# Side-chain choices in a minibinder against a YlbF family regulator

The surface that the binder covered on its target, a YlbF family regulator, was built almost entirely from helices. It mixed aliphatic and aromatic side chains with glutamines and charged residues. The binder, an 82-residue miniprotein, lay against it mainly through its second and third helices.

Target sequence: MSVETESTTAETTDIEGLAGELGEAIARTEEYAAYEEAQEQVTESEHAQDKIDEFESLRQEFMLARQTGDATQEDLRRLQEAQQELHSIPVMAEYLEAQAELDAKLEALNEAISQPLSVDFGEQAGGCCQD

Starting binder sequence: SSPLRRALEELRRADRRIGDSPLEQRRYLEALVEYYERLMEARRRGEVPPEEAEELEEGAERLMEENLDRISRFYSRIRRRR

The predicted pose of the binder on its target:
């Protein structure tokens, strides 16, 4: 291995470059590839798309019924059943598993990044949770 | 213990485990639906004072709406555009 020449430089200007390299490395993981492939398969599945649309329609009907005081236990059961049917579709189940594996990987990375910090990196940087 | 108390305990367990994953959100919704059903039964049987039951029902419904909104946002990422 060659002599290390970058170890003592500091520097803060390289931080964005390192972050870009990390992003590229994440994009090359098996977890990320499986996530992208699974997402595409759900998008291309007419059956999954029909069940997503069915869930959203039932959700909107439930929200409207709630506003008028007309929501029933049967409405809730239909919504729960529609979700269970959606999640049982093979391409959807595969997507949910791939998402869970990617999330676990990203959490491990956040822990590694946060190890030398007095804050949690993901929480400080994660503006998406504010919306 | 009563069916309502058991459902509340399961909801609290699910809430402590809730993360951003759709599977955890599904488990939370299931526990929330079960709790709401037991609360409605307890109210029908007169086991909870009416004003307390109304507050518990409104709280459960707000949590249900919040959970459903999170689930909807997740599905929007994989929903096809026309």
């Amino acid at each position: 291995m060659s002599v290390e020449t970058e170890s003592t430089t500091a520097e803060t200007t390289d931080i964005e470059g390192l972050a870009g390299e990390l992003g590229e490395a994440i994009a090359r993981t098996e977890e990320y590839a499986a996530y992208e492939e699974a997402q595409e398969q759900v998008t291309e599945s007419e059956h999954a798309q029909d069940k997503i649309d069915e869930f959203e329609s039932l959700r909107q009907e439930f929200m409207l019924a709630r506003q008028t005081g007309d929501a029933t236990q049967e409405d809730l059961r239909r919504l729960q059943e529609a979700q269970q049917e959606l999640h049982s579709i093979p391409v959807m189940a595969e997507y949910l598993e791939a998402q869970a594996e990617l999330d676990a990987k990203l959490e491990a990375l956040n822990e590694a990044i946060s190890q030398p910090l007095s804050v949690d990196f993901g929480e400080q940087a994660g503006g998406c949770c504010q919306d | 213990s009563s069916p309502l108390r058991r459902a509340l305990e399961e909801l609290r367990r699910a809430d402590r485990r809730i993360g951003d994953s759709p599977l955890e959100q599904r488990r939370y919704l299931e526990a929330l639906v079960e709790y709401y059903e037991r609360l409605m039964e307890a109210r029908r049987r007169g086991e909870v004072p009416p004003e307390e039951a109304e507050e518990l029902e409104e709280g459960a419904e707000r949590l249900m709406e919040e959970n459903l909104d999170r689930i909807s946002r997740f599905y929007s990422r994989i929903r096809r555009r026309r």

All structures and binding outcomes described here came from computational prediction, and none was measured. Each candidate was compared with the parent sequence, meaning the best design up to that point.

## 1. Y75F and R80A

Together, Y75F and R80A improved predicted binding. In the binder's third helix, Phe75 gave up tyrosine's hydrogen bonds to target Gln83 and His87, kept Phe55 and Leu86, and exchanged Met92 for Ile52. In the binder's tail, Ala80 lost arginine's salt bridge to target Glu46 and its hydrogen bonds to the nearby backbone, but stayed against Gln49. These contacts did not readily explain the gain, and neither mutation could be credited alone. Both entered the parent sequence.

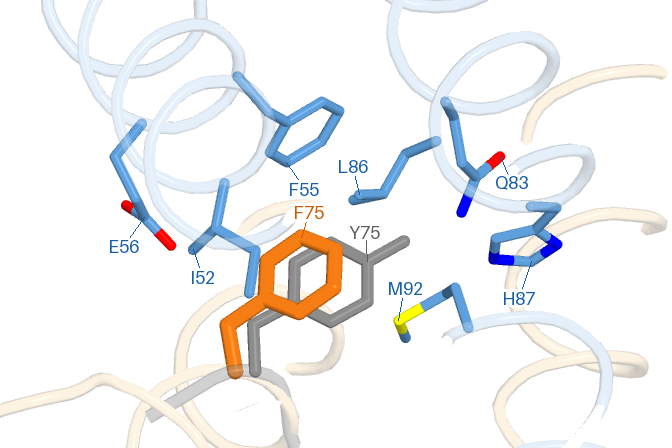
Y75F beside target Ile52, Phe55, Gln83, Leu86 and His87, with the old side chain gray, the new one orange and target residues blue. Dashes in these pictures mark polar contacts in a single prediction; some don't hold up in repeat predictions, and the text doesn't count them.

## 2. R70D and S72D

The pair R70D and S72D was predicted to be very harmful and was discarded. Binder Ser72 had hydrogen-bonded to target Glu56, whereas aspartate placed a negative charge beside that glutamate. Repulsion was a plausible cause. Position 70, also in the third helix, made no lasting contact in either form, although an effect of its charge reversal could not be excluded.

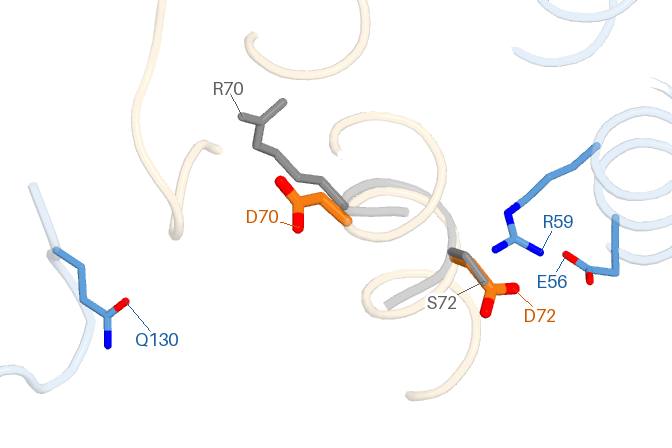
S72D and R70D with target Glu56, Arg59 and Gln130.

## 3. L68Y

L68Y greatly reduced predicted binding, so leucine stayed. From the third helix, Leu68 had touched target Phe55, Arg59, Phe62, Met63 and Leu79. Tyrosine retained only Arg59 and Met63, and neighboring contacts shifted. The larger, polar-tipped ring probably could not fit the mostly hydrophobic pocket that leucine filled.

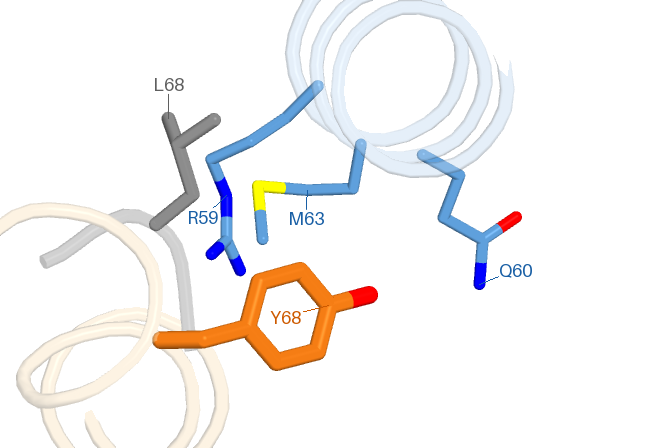
L68Y near target Arg59, Gln60 and Met63, with the old binder laid onto the new pose.

## 4. R79K

With R79K, the binder was predicted to bind more weakly, and arginine was retained. Both side chains rested on target Ile52 from the binder's tail, but only arginine formed a salt bridge with Asp53. Positive charge alone seemed insufficient, perhaps because arginine's longer reach and broad guanidinium group met the carboxylate better.

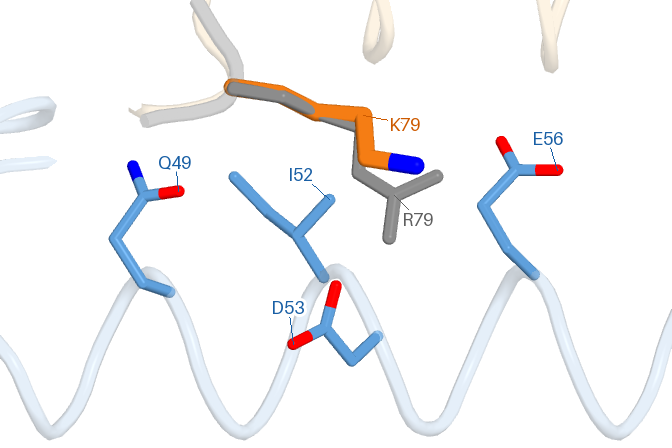
R79K with target Gln49, Ile52, Asp53 and Glu56.

## 5. E61L

E61L was predicted to be helpful. Glu61, in the third helix, had contacted only target Arg66. Leucine stayed against that arginine and also reached Phe62 and Leu76, suggesting that a nonpolar side chain made better use of this hydrophobic patch. The candidate became the parent sequence.

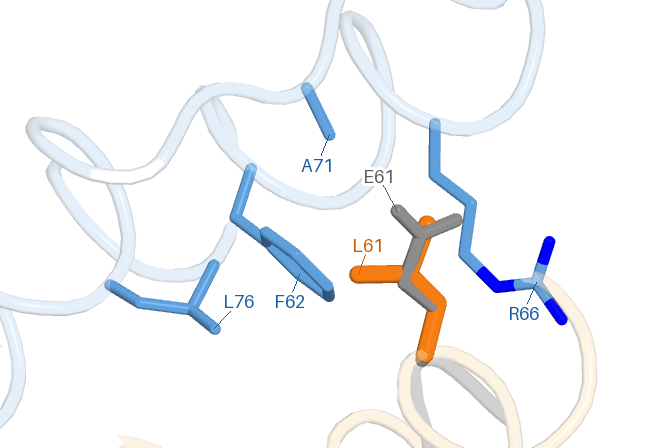
E61L among target Phe62, Arg66, Ala71 and Leu76.

## 6. A80R

Restoring arginine through A80R left predicted binding unchanged. Beyond alanine's contacts with target Gln49, it recovered the salt bridge to Glu46 and hydrogen bonds to the backbone of Thr43 and Glu44. Such bonds may only have repaid the cost of ordering a flexible side chain and stripping away its water. Ala80 remained.

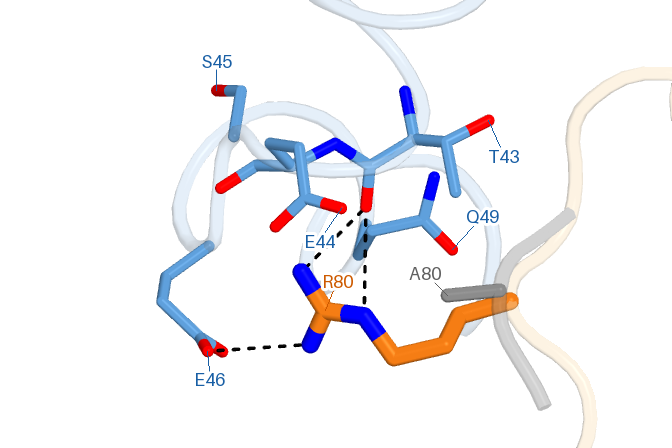
A80R near target Thr43, Glu44, Glu46 and Gln49.

## 7. L23F and L29I

L23F and L29I, both in the second helix, reduced predicted binding and were dropped. Binder Leu23 had only grazed target His87, while phenylalanine lay against Leu96. Position 29 touched target Gln80 with either side chain. The contacts did not explain the loss, which could have come from either mutation.

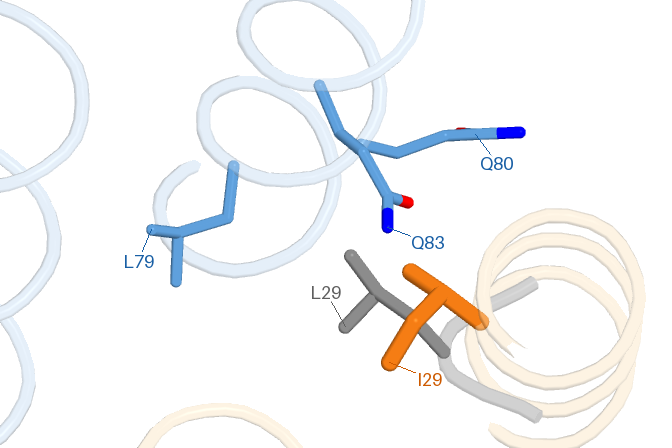
L29I beside target Leu79, Gln80 and Gln83.

## 8. E30H and E57V

The combination of E30H and E57V was predicted to be harmless but brought no gain, so the parent sequence stood. In the second helix, Glu30 had touched target Gln80 and hydrogen-bonded to Gln84. Histidine bonded to Gln80 instead, plausibly an even trade. Binder position 57, in the third helix, had no persistent partner on the target before or after.

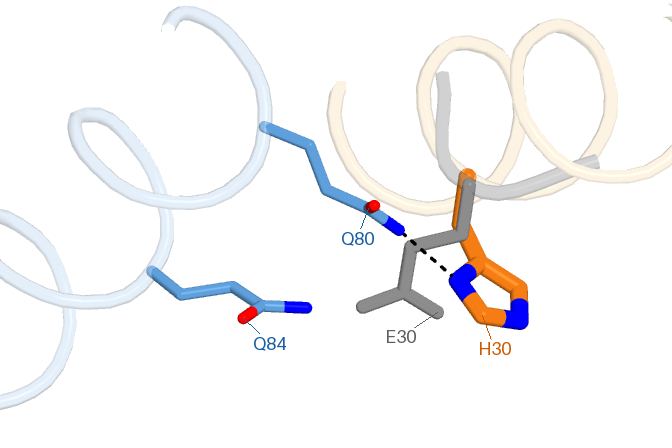
E30H with target Gln80 and Gln84.

## 9. R26I and F75L

Predicted binding was unchanged by R26I with F75L, and neither was kept. In the second helix, Ile26 lost arginine's hydrogen bond to target His87, but still touched Gln83 and His87 and added Leu96. Binder Leu75 met target Ile52, Phe55 and Leu86 just as phenylalanine had. The preserved packing probably accounted for the tolerance.

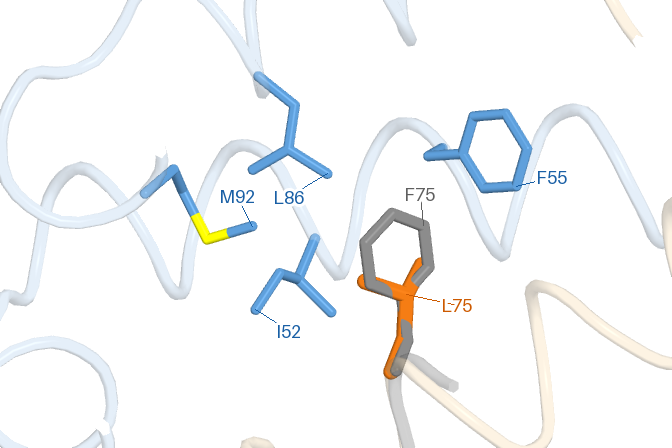
F75L among target Ile52, Phe55, Leu86 and Met92.

## 10. R26L

R26L on its own made no appreciable difference to predicted binding. Leucine kept target Gln83, lost His87 and gained Leu96, while binder Leu29 reached target Phe55. New nonpolar contacts may have offset the missing hydrogen bond to His87. Arg26 stayed, though its charge appeared dispensable.

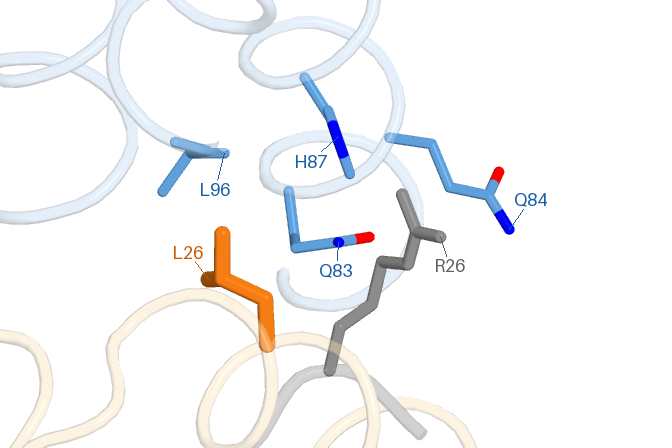
R26L near target Gln83, Gln84, His87 and Leu96.

## 11. D69N

D69N was predicted to be harmless. In the third helix, Asp69 had formed a salt bridge with target Arg59, and the similarly shaped but neutral asparagine hydrogen-bonded to the same residue. A polar partner seemed to be enough there. With nothing gained, the parent sequence kept aspartate.

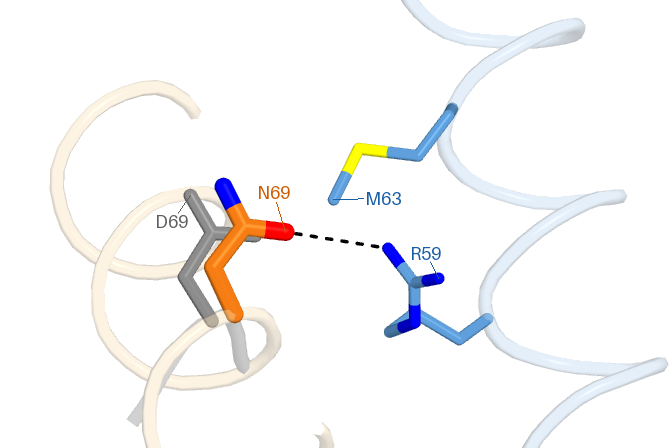
D69N beside target Arg59 and Met63.

## 12. F75V and R82H

The candidate carrying F75V and R82H was predicted to bind about as tightly as the parent sequence and did not replace it. The small valine kept target Ile52 and touched Glu56, but no longer reached Phe55 or Leu86. At the binder's end, His82 lost arginine's salt bridge to target Asp53. Binder Phe74 gained target Met92, which may have compensated in part, but the contacts did not fully explain the tolerance.

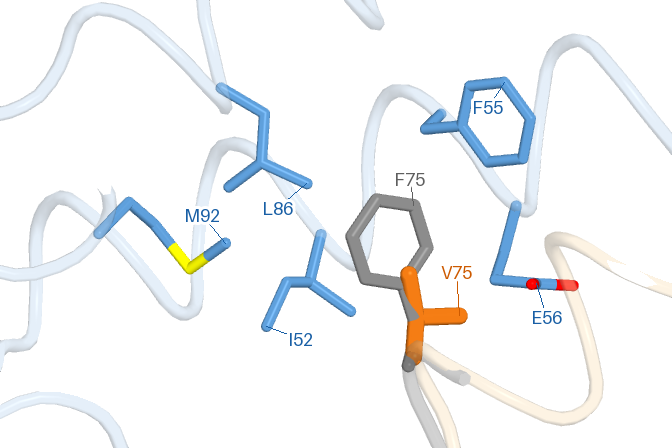
F75V with target Ile52, Phe55, Glu56, Leu86 and Met92.

## 13. P22G and F75Y

With P22G and F75Y, the binder was predicted to bind more tightly, and both were carried forward. Early in the second helix, Pro22 had rested on target Leu96 and Gln99. With glycine there, the backbones of binder Gly22 and Asp20 hydrogen-bonded to Gln99, and binder Leu23 settled against Leu96. Removing proline's rigid ring may have let this segment fit more closely.

The restored Tyr75 kept phenylalanine's partners, added target Met92 and again hydrogen-bonded to Gln83 and His87. This comparison could not divide the credit between the two mutations.

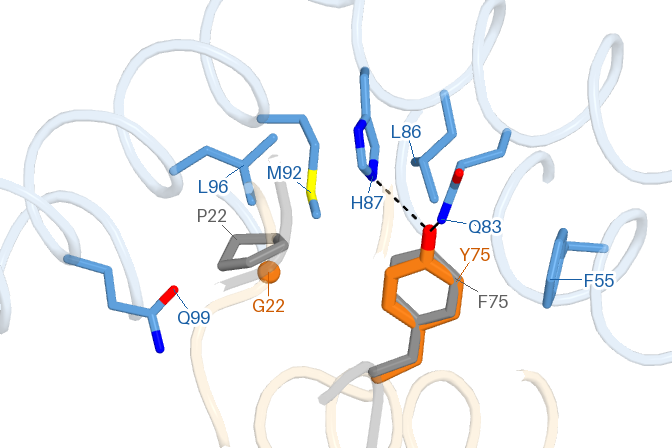
F75Y and P22G with target Phe55, Gln83, His87, Met92, Leu96 and Gln99.

## 14. L61F

L61F left predicted binding unchanged. Phenylalanine preserved leucine's contacts with target Phe62 and Arg66 and extended to Ala71. Other contacts disappeared, including that of binder Met64 with Phe62 and the salt bridge from binder Glu37 to target Arg77. The site seemed to accept either hydrophobic residue, and Leu61 was retained.

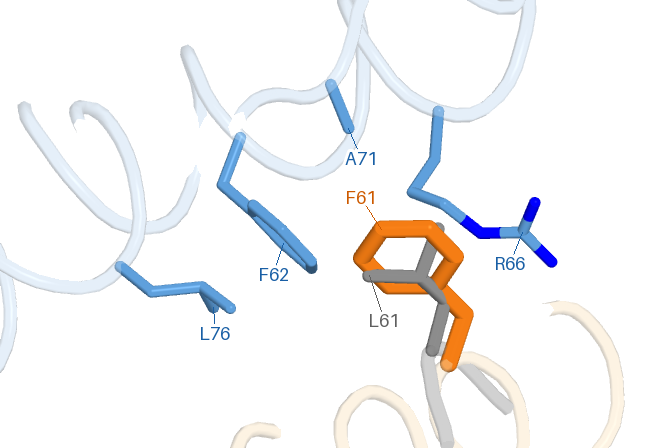
L61F among target Phe62, Arg66, Ala71 and Leu76.

## 15. E30D and R62D

Introducing E30D and R62D had a neutral predicted effect, and neither was adopted. Both original side chains had only brushed the target. Asp30 hydrogen-bonded to target Gln80, and Asp62, in the third helix, formed a salt bridge with target Arg66. Meanwhile, binder Tyr75 lost target His87 and Met92, so gains and losses may have cancelled.

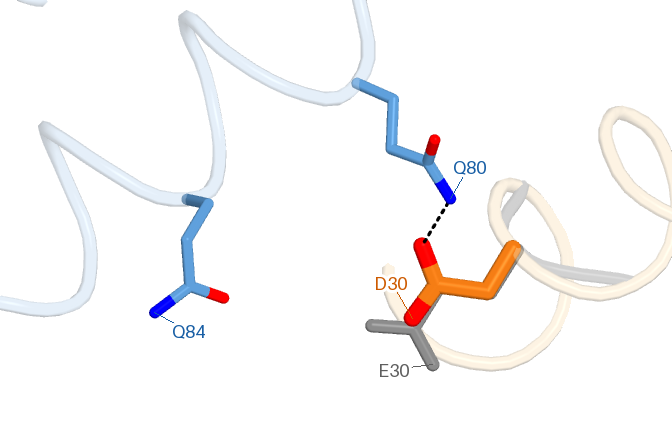
E30D beside target Gln80 and Gln84.

## 16. E30H

Tested alone, E30H was predicted to be harmless. Histidine lay against target Gln80, where glutamate had made only glancing contact with Gln80 and Gln84. As in candidates 8 and 15, the choice of polar side chain here seemed to matter little. Glu30 stayed.

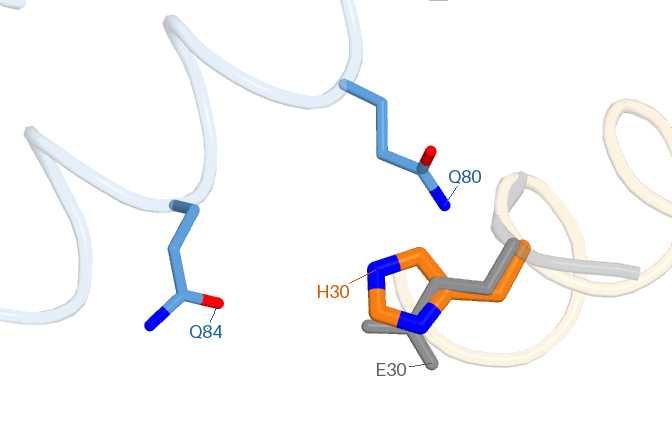
E30H near target Gln80 and Gln84.

## 17. I78T

After I78T, predicted binding was essentially unchanged. At the end of the third helix, Ile78 had nestled among target Val42, Ile52, Met92 and Tyr95. Threonine lost Ile52 and Met92, but added a side-chain hydrogen bond to Gln49 and a backbone one to Thr43. Polar bonding apparently made up for lost packing. The parent sequence kept isoleucine.

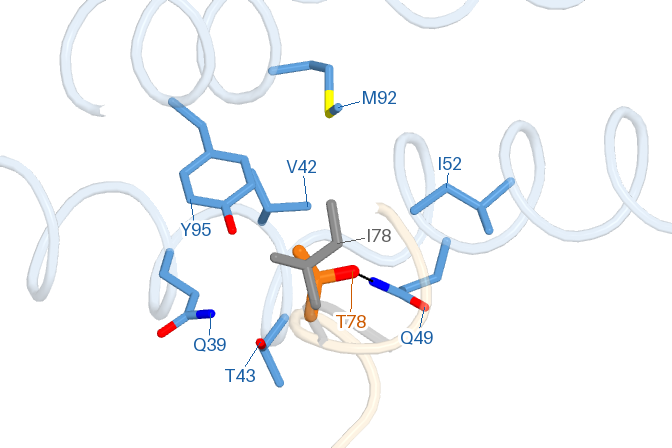
I78T with target Val42, Thr43, Gln49, Ile52, Met92 and Tyr95.

## 18. A14E and Y75L

A14E with Y75L neither improved nor reduced predicted binding, and the pair was set aside. Position 14, in the binder's first helix, had no stable target contact in either form. Leu75 held target Ile52 and Phe55 and touched Glu56, but lost Leu86, Met92 and tyrosine's hydrogen bonds. Binder Phe74 picked up Met92, possibly softening the loss.

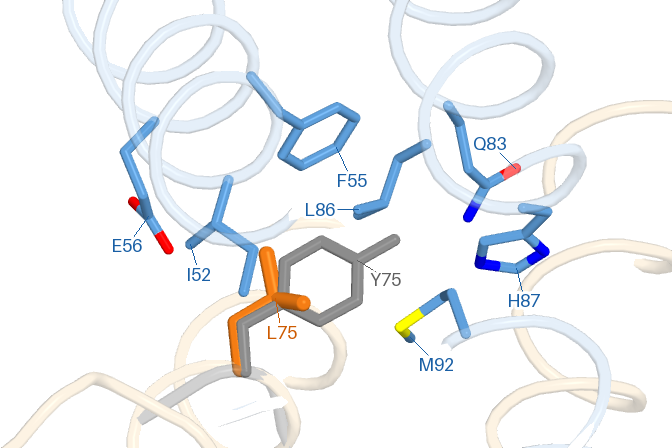
Y75L among target Ile52, Phe55, Glu56, Gln83 and His87.

## 19. Y75L

By itself, Y75L also left predicted binding unchanged, and Tyr75 stayed. Leucine retained only target Ile52 and Phe55, while binder Phe74 again met target Met92. Tyrosine's hydrogen bonds to Gln83 and His87 therefore appeared optional. This pointed indirectly toward P22G in candidate 13, although that mutation was never tested alone.

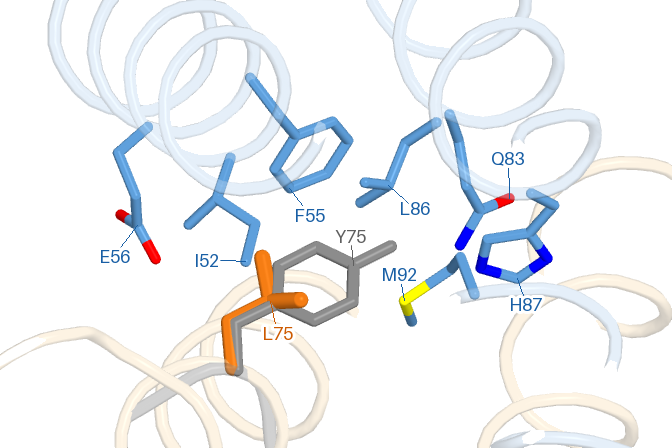
Y75L with target Ile52, Phe55, Gln83, His87 and Met92.

## The final design and what the target favored

Candidate 13 was the best design overall and was predicted to bind much more tightly than the starting binder. It differed from the start by P22G, E61L and R80A, since position 75 had returned to tyrosine.

Final binder sequence: SSPLRRALEELRRADRRIGDSGLEQRRYLEALVEYYERLMEARRRGEVPPEEAEELEEGALRLMEENLDRISRFYSRIRARR

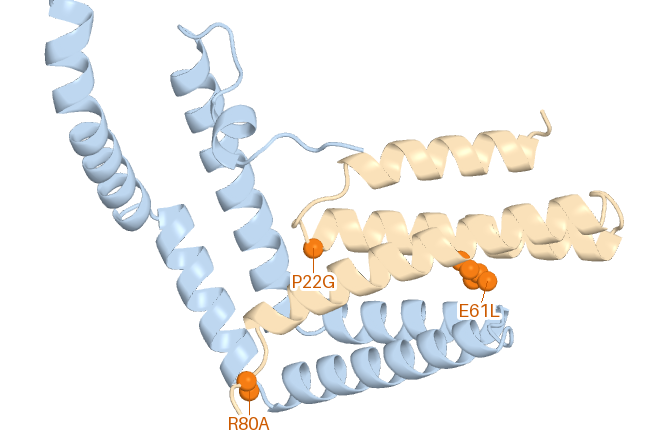
The whole final complex, with the target pale blue, the binder pale orange and side chains that differ from the start as orange spheres.

The predictions favored a hydrophobic face on the binder's third helix, supported by particular polar partners. The clearest preferences were for leucine at 68 in the pocket around target Phe55, Phe62 and Leu79, for leucine or phenylalanine at 61 beside target Phe62, and for arginine at 79 opposite target Asp53. Paired mutations gave less direct support to glycine at 22 near target Gln99 and to a small, neutral serine at 72 near target Glu56.

Binder position 75 accepted aromatic and aliphatic side chains, while positions 26, 30, 69, 78 and 80 tolerated the alternatives tried. Extra hydrogen bonds or salt bridges did not reliably improve predicted binding. The predictions argued against lysine at 79 and the combination of Phe23 with Ile29, and most strongly against a bulky tyrosine at 68 and paired aspartates at 70 and 72, the latter facing an acidic residue on the target.